Side-chain replacements in a minibinder against FlgB

The starting design is a helical minibinder of 79 residues that lays its first and third helices against FlgB, a flagellar basal body rod protein from Nocardioides.

Target sequence: MSFAVSDAVSEVLHTALNGLTMRQNVTANNIANIDTPNFRASSIDFETSLREAIDSGQVTDNATPSIDVTTTPTDTPVGANNNNVDLRKEEVAMIQTQYQYQVLGQAISNHYQLMQSAAVM

Starting binder: VRRQIRQFRRFFRRARRTVPEEVAETLEELSGEVFDAADRAADEMGPGASLDAQEILLLKLAVGLVEAIAEAFSRRARR

The predicted pose of the binder on its target:
Amino acid sequence: MSFAVSDAVSEVLHTALNGLTMRQNVTANNIANIDTPNFRASSIDFETSLREAIDSGQVTDNATPSIDVTTTPTDTPVGANNNNVDLRKEEVAMIQTQYQYQVLGQAISNHYQLMQSAAVM
Amino acid sequence: VRRQIRQFRRFFRRARRTVPEEVAETLEELSGEVFDAADRAADEMGPGASLDAQEILLLKLAVGLVEAIAEAFSRRARR
């Protein structure tokens, strides 16, 4: 193993943060359009691709991880204005994203702590 | 690596206290499995584990927690 694994780890963490930022923006946009006629809500999926990148060994093989952050229309039934935004679902998604941000923040901190400790030794 | 796992567990436990009540039990269950797997991986590594191995373990822990959060909130949304 080499310092290339540490770079790959950093790339995965950075990509995951970007995915969460995109999810937060999409969720906020859905909420902003709660009253927009004919609006269709979207969601962000990256957790499956993130797990696959780790399980396939892309990080351990010193490869550049390939993680897809995809925007997908929701399947929530349309309401009175032909708009399928569900405010409760969107608010839950915002809360979920906040906690996932916190986890990634701690992960990045631990990554740097580990790197710093190795350099001192 | 065990130091970082302990720090992560303490941090996550604090963060978890602000989670909506209806999600908390599921999150406790799922995250516990993730932390248990990380502990087992650390035991199998033993002393002298490389920096690369430690980085990968901690990355897997973080991703597992991200997934556990997603699953716990998804179960709440599926009524």

On binder helix 1, Phe8, Phe11 and Phe12 cover the target around Val103 and Gln106. Helix 3 runs from Glu55, beside target His111, through Leu59, in a hydrophobic patch, to Phe73, against target Val92 and Ile95. All structures and binding effects described here are computed, not measured. Each candidate is compared with its parent, the best design so far.

1. Q: What happens with F8Q in helix 1 and L51E in helix 3? A: Affinity is expected to stay about the same. Gln8 gives up the ring's packing on target Val103 and Ala107 but hydrogen-bonds to the Val103 backbone, which may compensate. Glu51 keeps target Ala118 and loses Leu114. The start remains the parent.

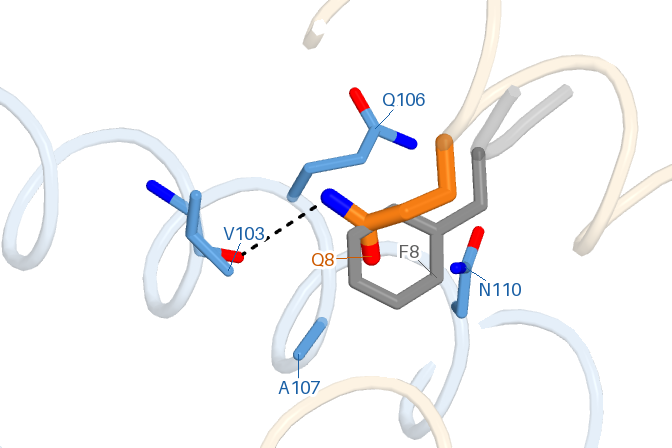
F8Q is shown with the old side chain gray, the new one orange, and target Val103, Gln106, Ala107 and Asn110 blue. Only one of the repeated predictions is pictured each time, with dashes for its possible hydrogen bonds; the discussion ignores those that don't recur across predictions.

2. Q: How do D52V and V66T, both in helix 3, fare? A: Predicted affinity holds roughly steady, and neither is kept. Val52 cannot make the aspartate's hydrogen bond to the backbone of target Ser2. Thr66, shaped much like valine, retains target Gln100 and Leu104 and adds Val103.

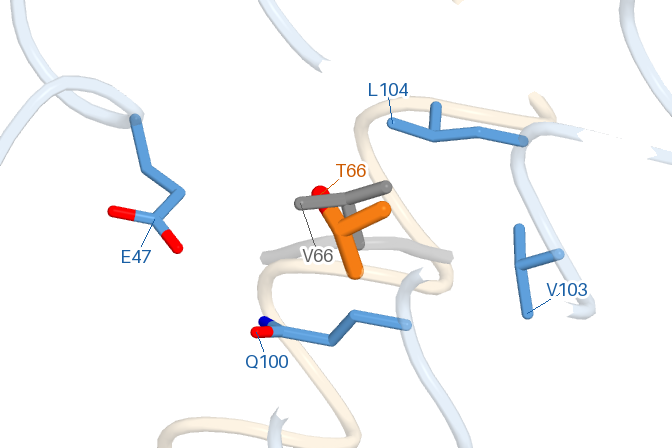
V66T appears beside target Gln100, Val103 and Leu104.

3. Q: What about the helix 3 neighbours E55Q and I56Y? A: Little change in affinity is expected, so the parent stays. Gln55 loses the hydrogen bond to target Ser6 but keeps the one to His111, suggesting that a charge is dispensable here. Tyr56 leaves target Val5 for Ile54 and Val59, hydrogen-bonding to the Ile54 backbone.

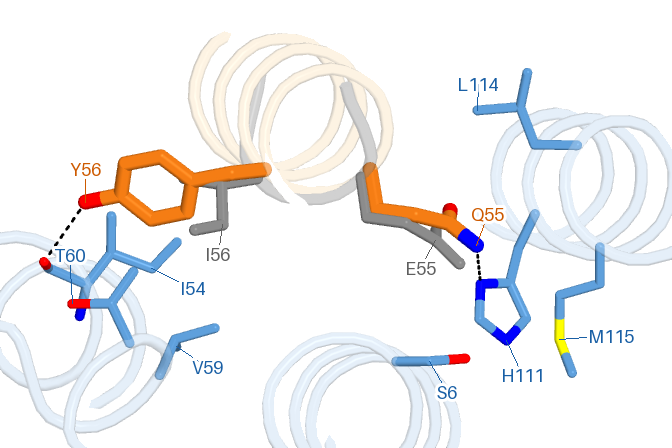
E55Q and I56Y are drawn with target Ser6, Ile54, Val59 and His111.

4. Q: What comes of V19A, in the loop after helix 1, with V63A in helix 3? A: The pair is expected to leave affinity much as it was, and is not retained. Ala19 stops packing against target Tyr99 but preserves its backbone hydrogen bond. Ala63 still reaches target Leu50, though no longer Arg51 or Ile54. Neither valine seems essential.

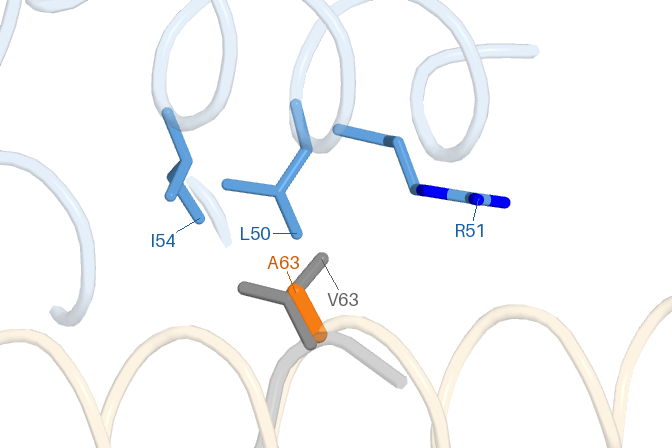
V63A faces target Leu50, Arg51 and Ile54.

5. Q: Suppose the candidate carries F8M and V66L? A: Expected affinity is essentially unchanged, and the start stays the parent. Flexible, nonpolar Met8 covers target Val103, Gln106 and Ala107 as the ring did. Leu66 stays on target Gln100 and exchanges Leu104 for Val103.

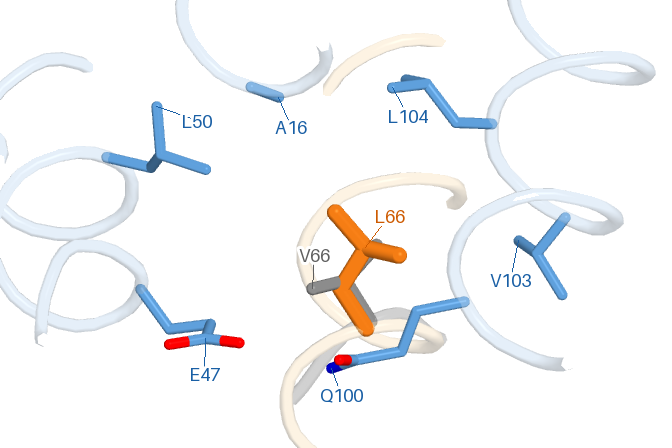
V66L is shown among target Gln100, Val103 and Leu104.

6. Q: Do R3A and F11V in helix 1 alter the picture? A: Predicted affinity hardly moves, and neither goes forward. Binder position 3 has no lasting contact with the target in either form. Val11 touches target Gln102 and Gln106 just as phenylalanine did, so a smaller nonpolar group may suffice.

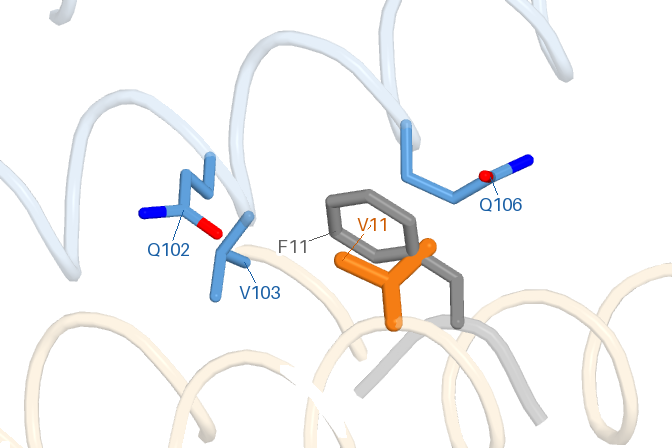
F11V lies near target Gln102, Val103 and Gln106.

7. Q: What follows from A15M in helix 1 and A70R in helix 3? A: This candidate is expected to enhance affinity. Both alanines only grazed the target. Met15 now rests against target Tyr99, Gln102 and Val103, while Arg70 forms salt bridges with target Asp45 and Glu47, despite the nearby positive charge of target Arg23. Filling space and pairing charges probably help, though their shares cannot be separated. Both replacements enter the parent.

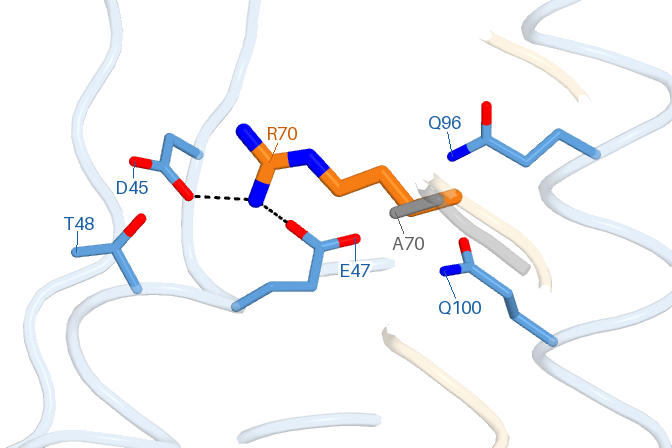
A70R is drawn with target Asp45, Glu47 and Gln96.

8. Q: How does the new parent respond to V66I and E67P in helix 3? A: They are expected to reduce affinity, and are dropped. Ile66 keeps the valine's contacts and adds target Glu47 and Val103. Pro67 forfeits the glutamate's salt bridge to target Arg51. Proline also lacks the amide hydrogen that a helix uses, making it the likelier cause.

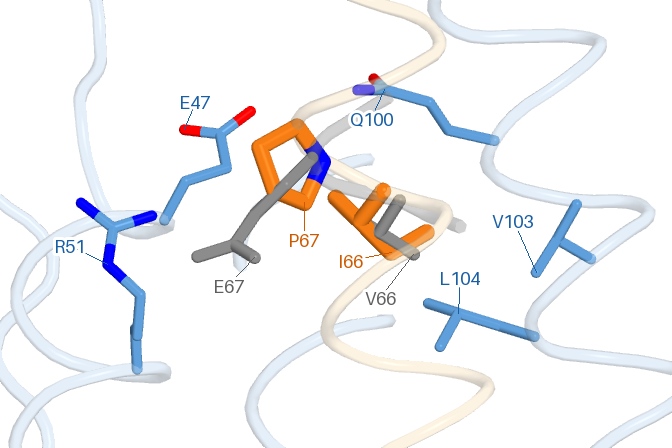
V66I and E67P appear with target Glu47, Arg51, Gln100 and Val103.

9. Q: And L59K in helix 3, with R79M at the binder's end? A: This pair is expected to reduce affinity sharply. Leu59 nestled among target Val9, Val12, Leu13, Ile54 and Val59. Lys59 loses Val9 and Leu13 and pairs with target Glu11, and the binder shifts on the target. A charge probably suits this oily patch poorly, even with a salt bridge available. Met79 also loses a backbone hydrogen bond to target Arg88. The parent stands.

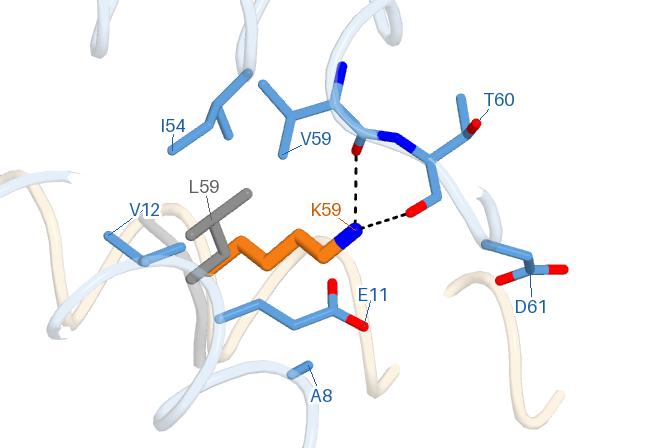
L59K is shown with the old binder laid onto the new pose, near target Glu11, Val12, Ile54 and Val59.

10. Q: What does V66L do alongside F73A, farther along helix 3? A: Together they are expected to enhance affinity, and both are carried forward. Leu66 again trades target Leu104 for Val103. Ala73 keeps only target Gln96, giving up Val92, Ile95 and Tyr99, while binder Ile69 also picks up Gln96. The contacts do not readily explain the gain, particularly since V66L with F8M made no clear difference.

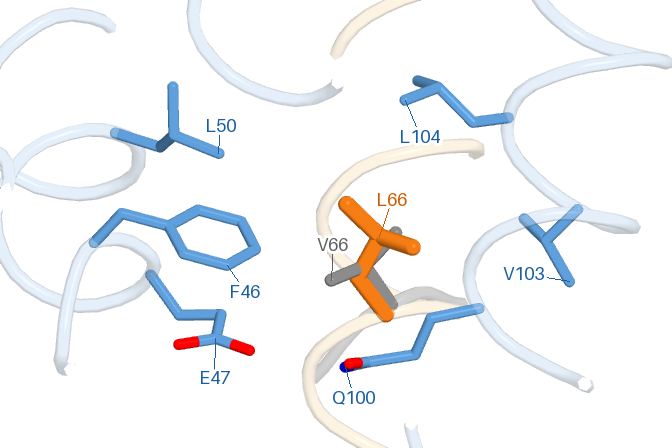
V66L sits among target Leu50, Gln100, Val103 and Leu104.

11. Q: Where do M15R and R70H lead? A: They are expected to reduce affinity greatly, so the parent is unchanged. Arg15 gains a hydrogen bond to target Gln102 but loses the methionine's contact with Val103. His70, shorter than arginine and mostly neutral, hydrogen-bonds to target Gln96 but no longer forms salt bridges with Asp45 and Glu47. The new bonds apparently fail to repay these losses.

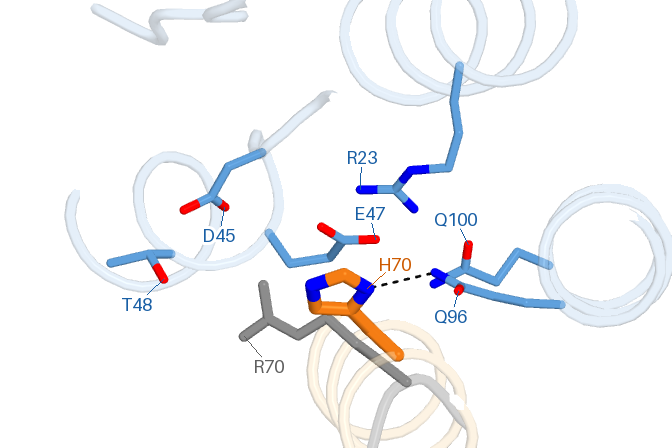
R70H is drawn near target Arg23, Asp45, Glu47 and Gln96.

12. Q: What is the effect of D52R and L59F in helix 3? A: The candidate is expected to reduce affinity and is set aside. Arg52 leaves target Val5 to hydrogen-bond with Asn62 and the backbone of Val59 and Thr60. Phe59 keeps the leucine's partners and adds target Val9 and Leu13. Contacts alone do not account for the decline, though the rigid ring may fit less comfortably, or the charge reversal may be costly.

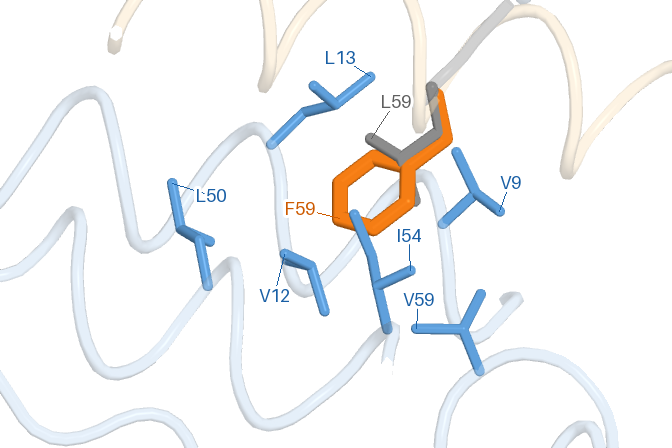
L59F is surrounded by target Val9, Val12, Leu13, Ile54 and Val59.

13. Q: How does R70H fare with its helix 3 neighbour I69T? A: The two are expected to reduce affinity, and neither stays. Ile69 spanned target Gln96, Tyr99, Gln100 and Val103, whereas the smaller, polar Thr69 reaches only Gln100. His70 again lacks the arginine's salt bridges. Either loss could contribute.

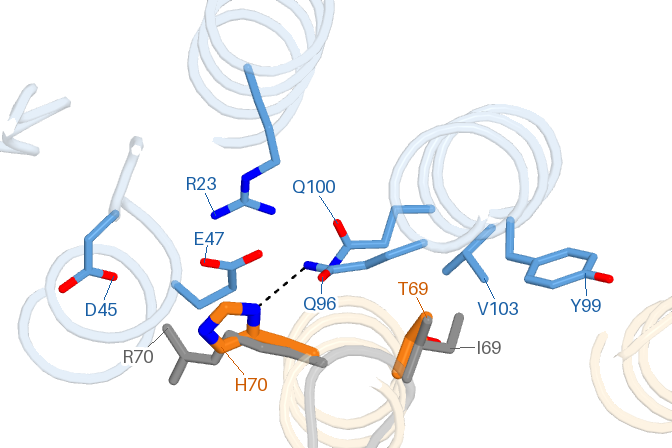
R70H and I69T appear with target Asp45, Glu47, Gln96, Tyr99 and Gln100.

14. Q: What if those positions take I69W and R70P? A: That combination is also expected to reduce affinity, leaving the parent in place. Trp69 reaches target Ile95 at the expense of Gln100 and Val103. Pro70 touches only target Gln96, without salt bridges, and may strain the helix. Binder Thr18 also loses its hydrogen bonds to target Tyr99.

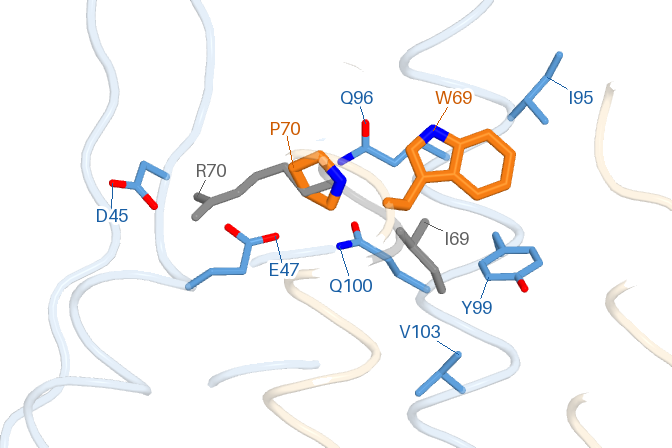
I69W and R70P are shown with target Asp45, Glu47, Ile95, Gln96 and Tyr99.

15. Q: What results from F8P in helix 1 and E67K in helix 3? A: These are expected to reduce affinity by a wide margin, and are discarded. Pro8 merely brushes target Gln106, abandons Val103 and Ala107, and may distort its helix. Lys67 touches target Glu47 and Arg51, but puts a positive charge where glutamate formed a salt bridge with that arginine.

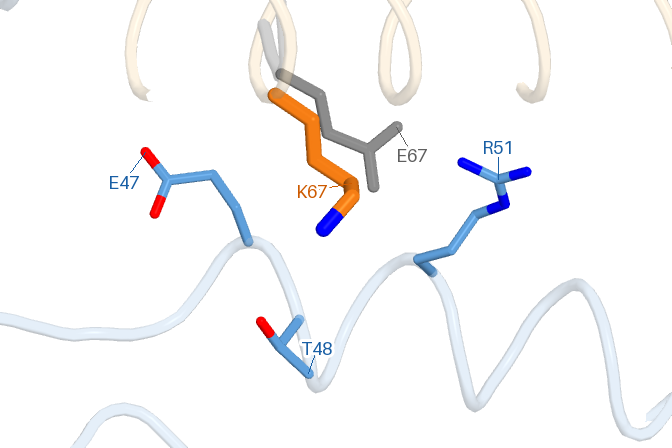
E67K faces target Glu47, Thr48 and Arg51.

16. Q: How does helix 3 take to E55F and L65W? A: The replacements are expected to reduce affinity and go no further. Phe55 lies against target Ser6, His111, Leu114 and Met115 but cannot make the glutamate's hydrogen bonds. Trp65 touches target Val103 as leucine did, while binder Phe8, Phe12 and Met15 all lose that residue, which suggests crowding by the large ring.

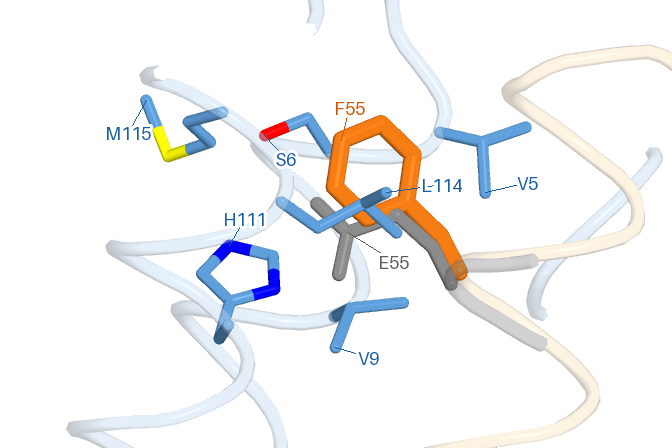
E55F is drawn with target Ser6, His111, Leu114 and Met115.

17. Q: What about A73F and R76Y, near the end of helix 3? A: They are expected to enhance affinity, and this candidate becomes the parent. The restored Phe73 regains target Val92, Ile95 and Tyr99. Tyr76 settles against Val92, which arginine scarcely reached, and makes a backbone hydrogen bond to target Arg88. The rings plausibly cover this nonpolar surface together, but Phe73 cannot take sole credit, since candidate 10 improved while losing it.

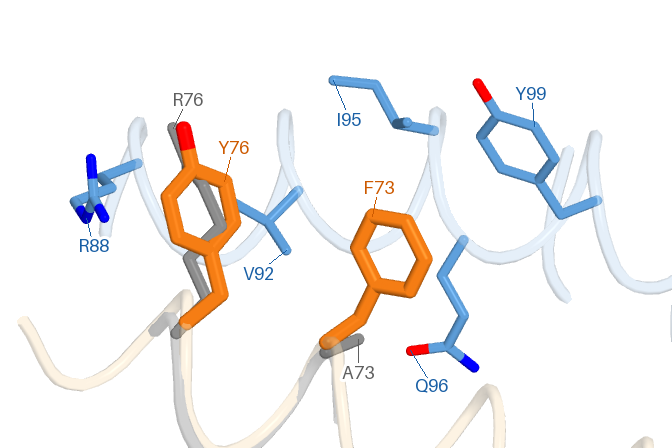
A73F and R76Y lie along target Arg88, Val92, Ile95 and Tyr99.

18. Q: What do F11Q in helix 1 and A77L in helix 3 bring? A: Affinity is expected to remain comparable, so the parent is kept. Gln11 hydrogen-bonds to the backbone of target Gln102 but loses Gln106. Leu77 adds packing on target Arg88 and Lys89, perhaps offset as binder Met15, Leu65 and Ile69 lose contact with target Val103.

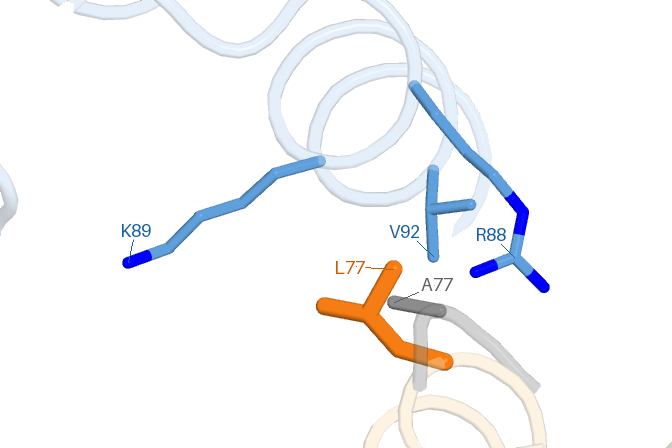
A77L appears beside target Arg88, Lys89 and Val92.

The best design overall is candidate 17. It differs from the start by A15M, V66L, A70R and R76Y, which together are expected to enhance affinity greatly, and its interface is modelled with confidence.

Final binder: VRRQIRQFRRFFRRMRRTVPEEVAETLEELSGEVFDAADRAADEMGPGASLDAQEILLLKLAVGLLEAIREAFSRYARR

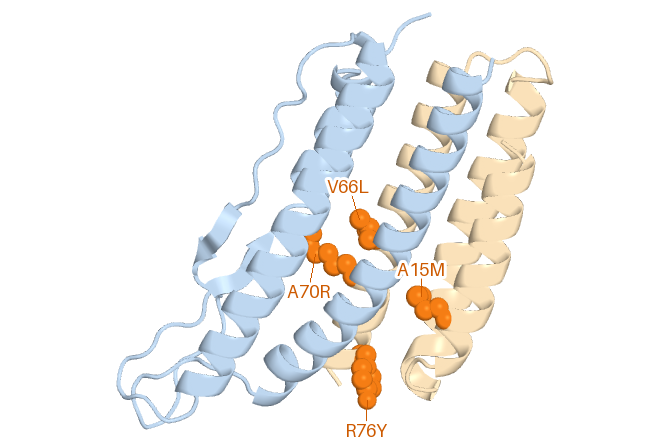
The final complex shows the target in pale blue and the binder in pale orange, with side chains that differ from the start as orange spheres.

What, then, does FlgB want from a binder? The predictions favor nonpolar coverage of the target helix bearing Tyr99 and Val103, supplied by binder Phe8, Met15, Leu65, Leu66 and Ile69 and extended toward target Val92 by Phe73 and Tyr76. They favor leucine at binder position 59, in the patch around target Val12 and Ile54. Around this packing they favor matched polar partners: Arg70 for target Asp45 and Glu47, Glu67 for target Arg51, and a hydrogen-bonding glutamate or glutamine at 55 for target His111. Binder positions 11, 19 and 63 appear to accept smaller side chains.

The predictions disfavor prolines within the contacting helices, a charge at binder position 59, loss of the salt bridges at 67 and 70, and large rings at 55, 59, 65 or 69, even where these add contacts. Because the replacements come in pairs, each preference at a single position remains an inference.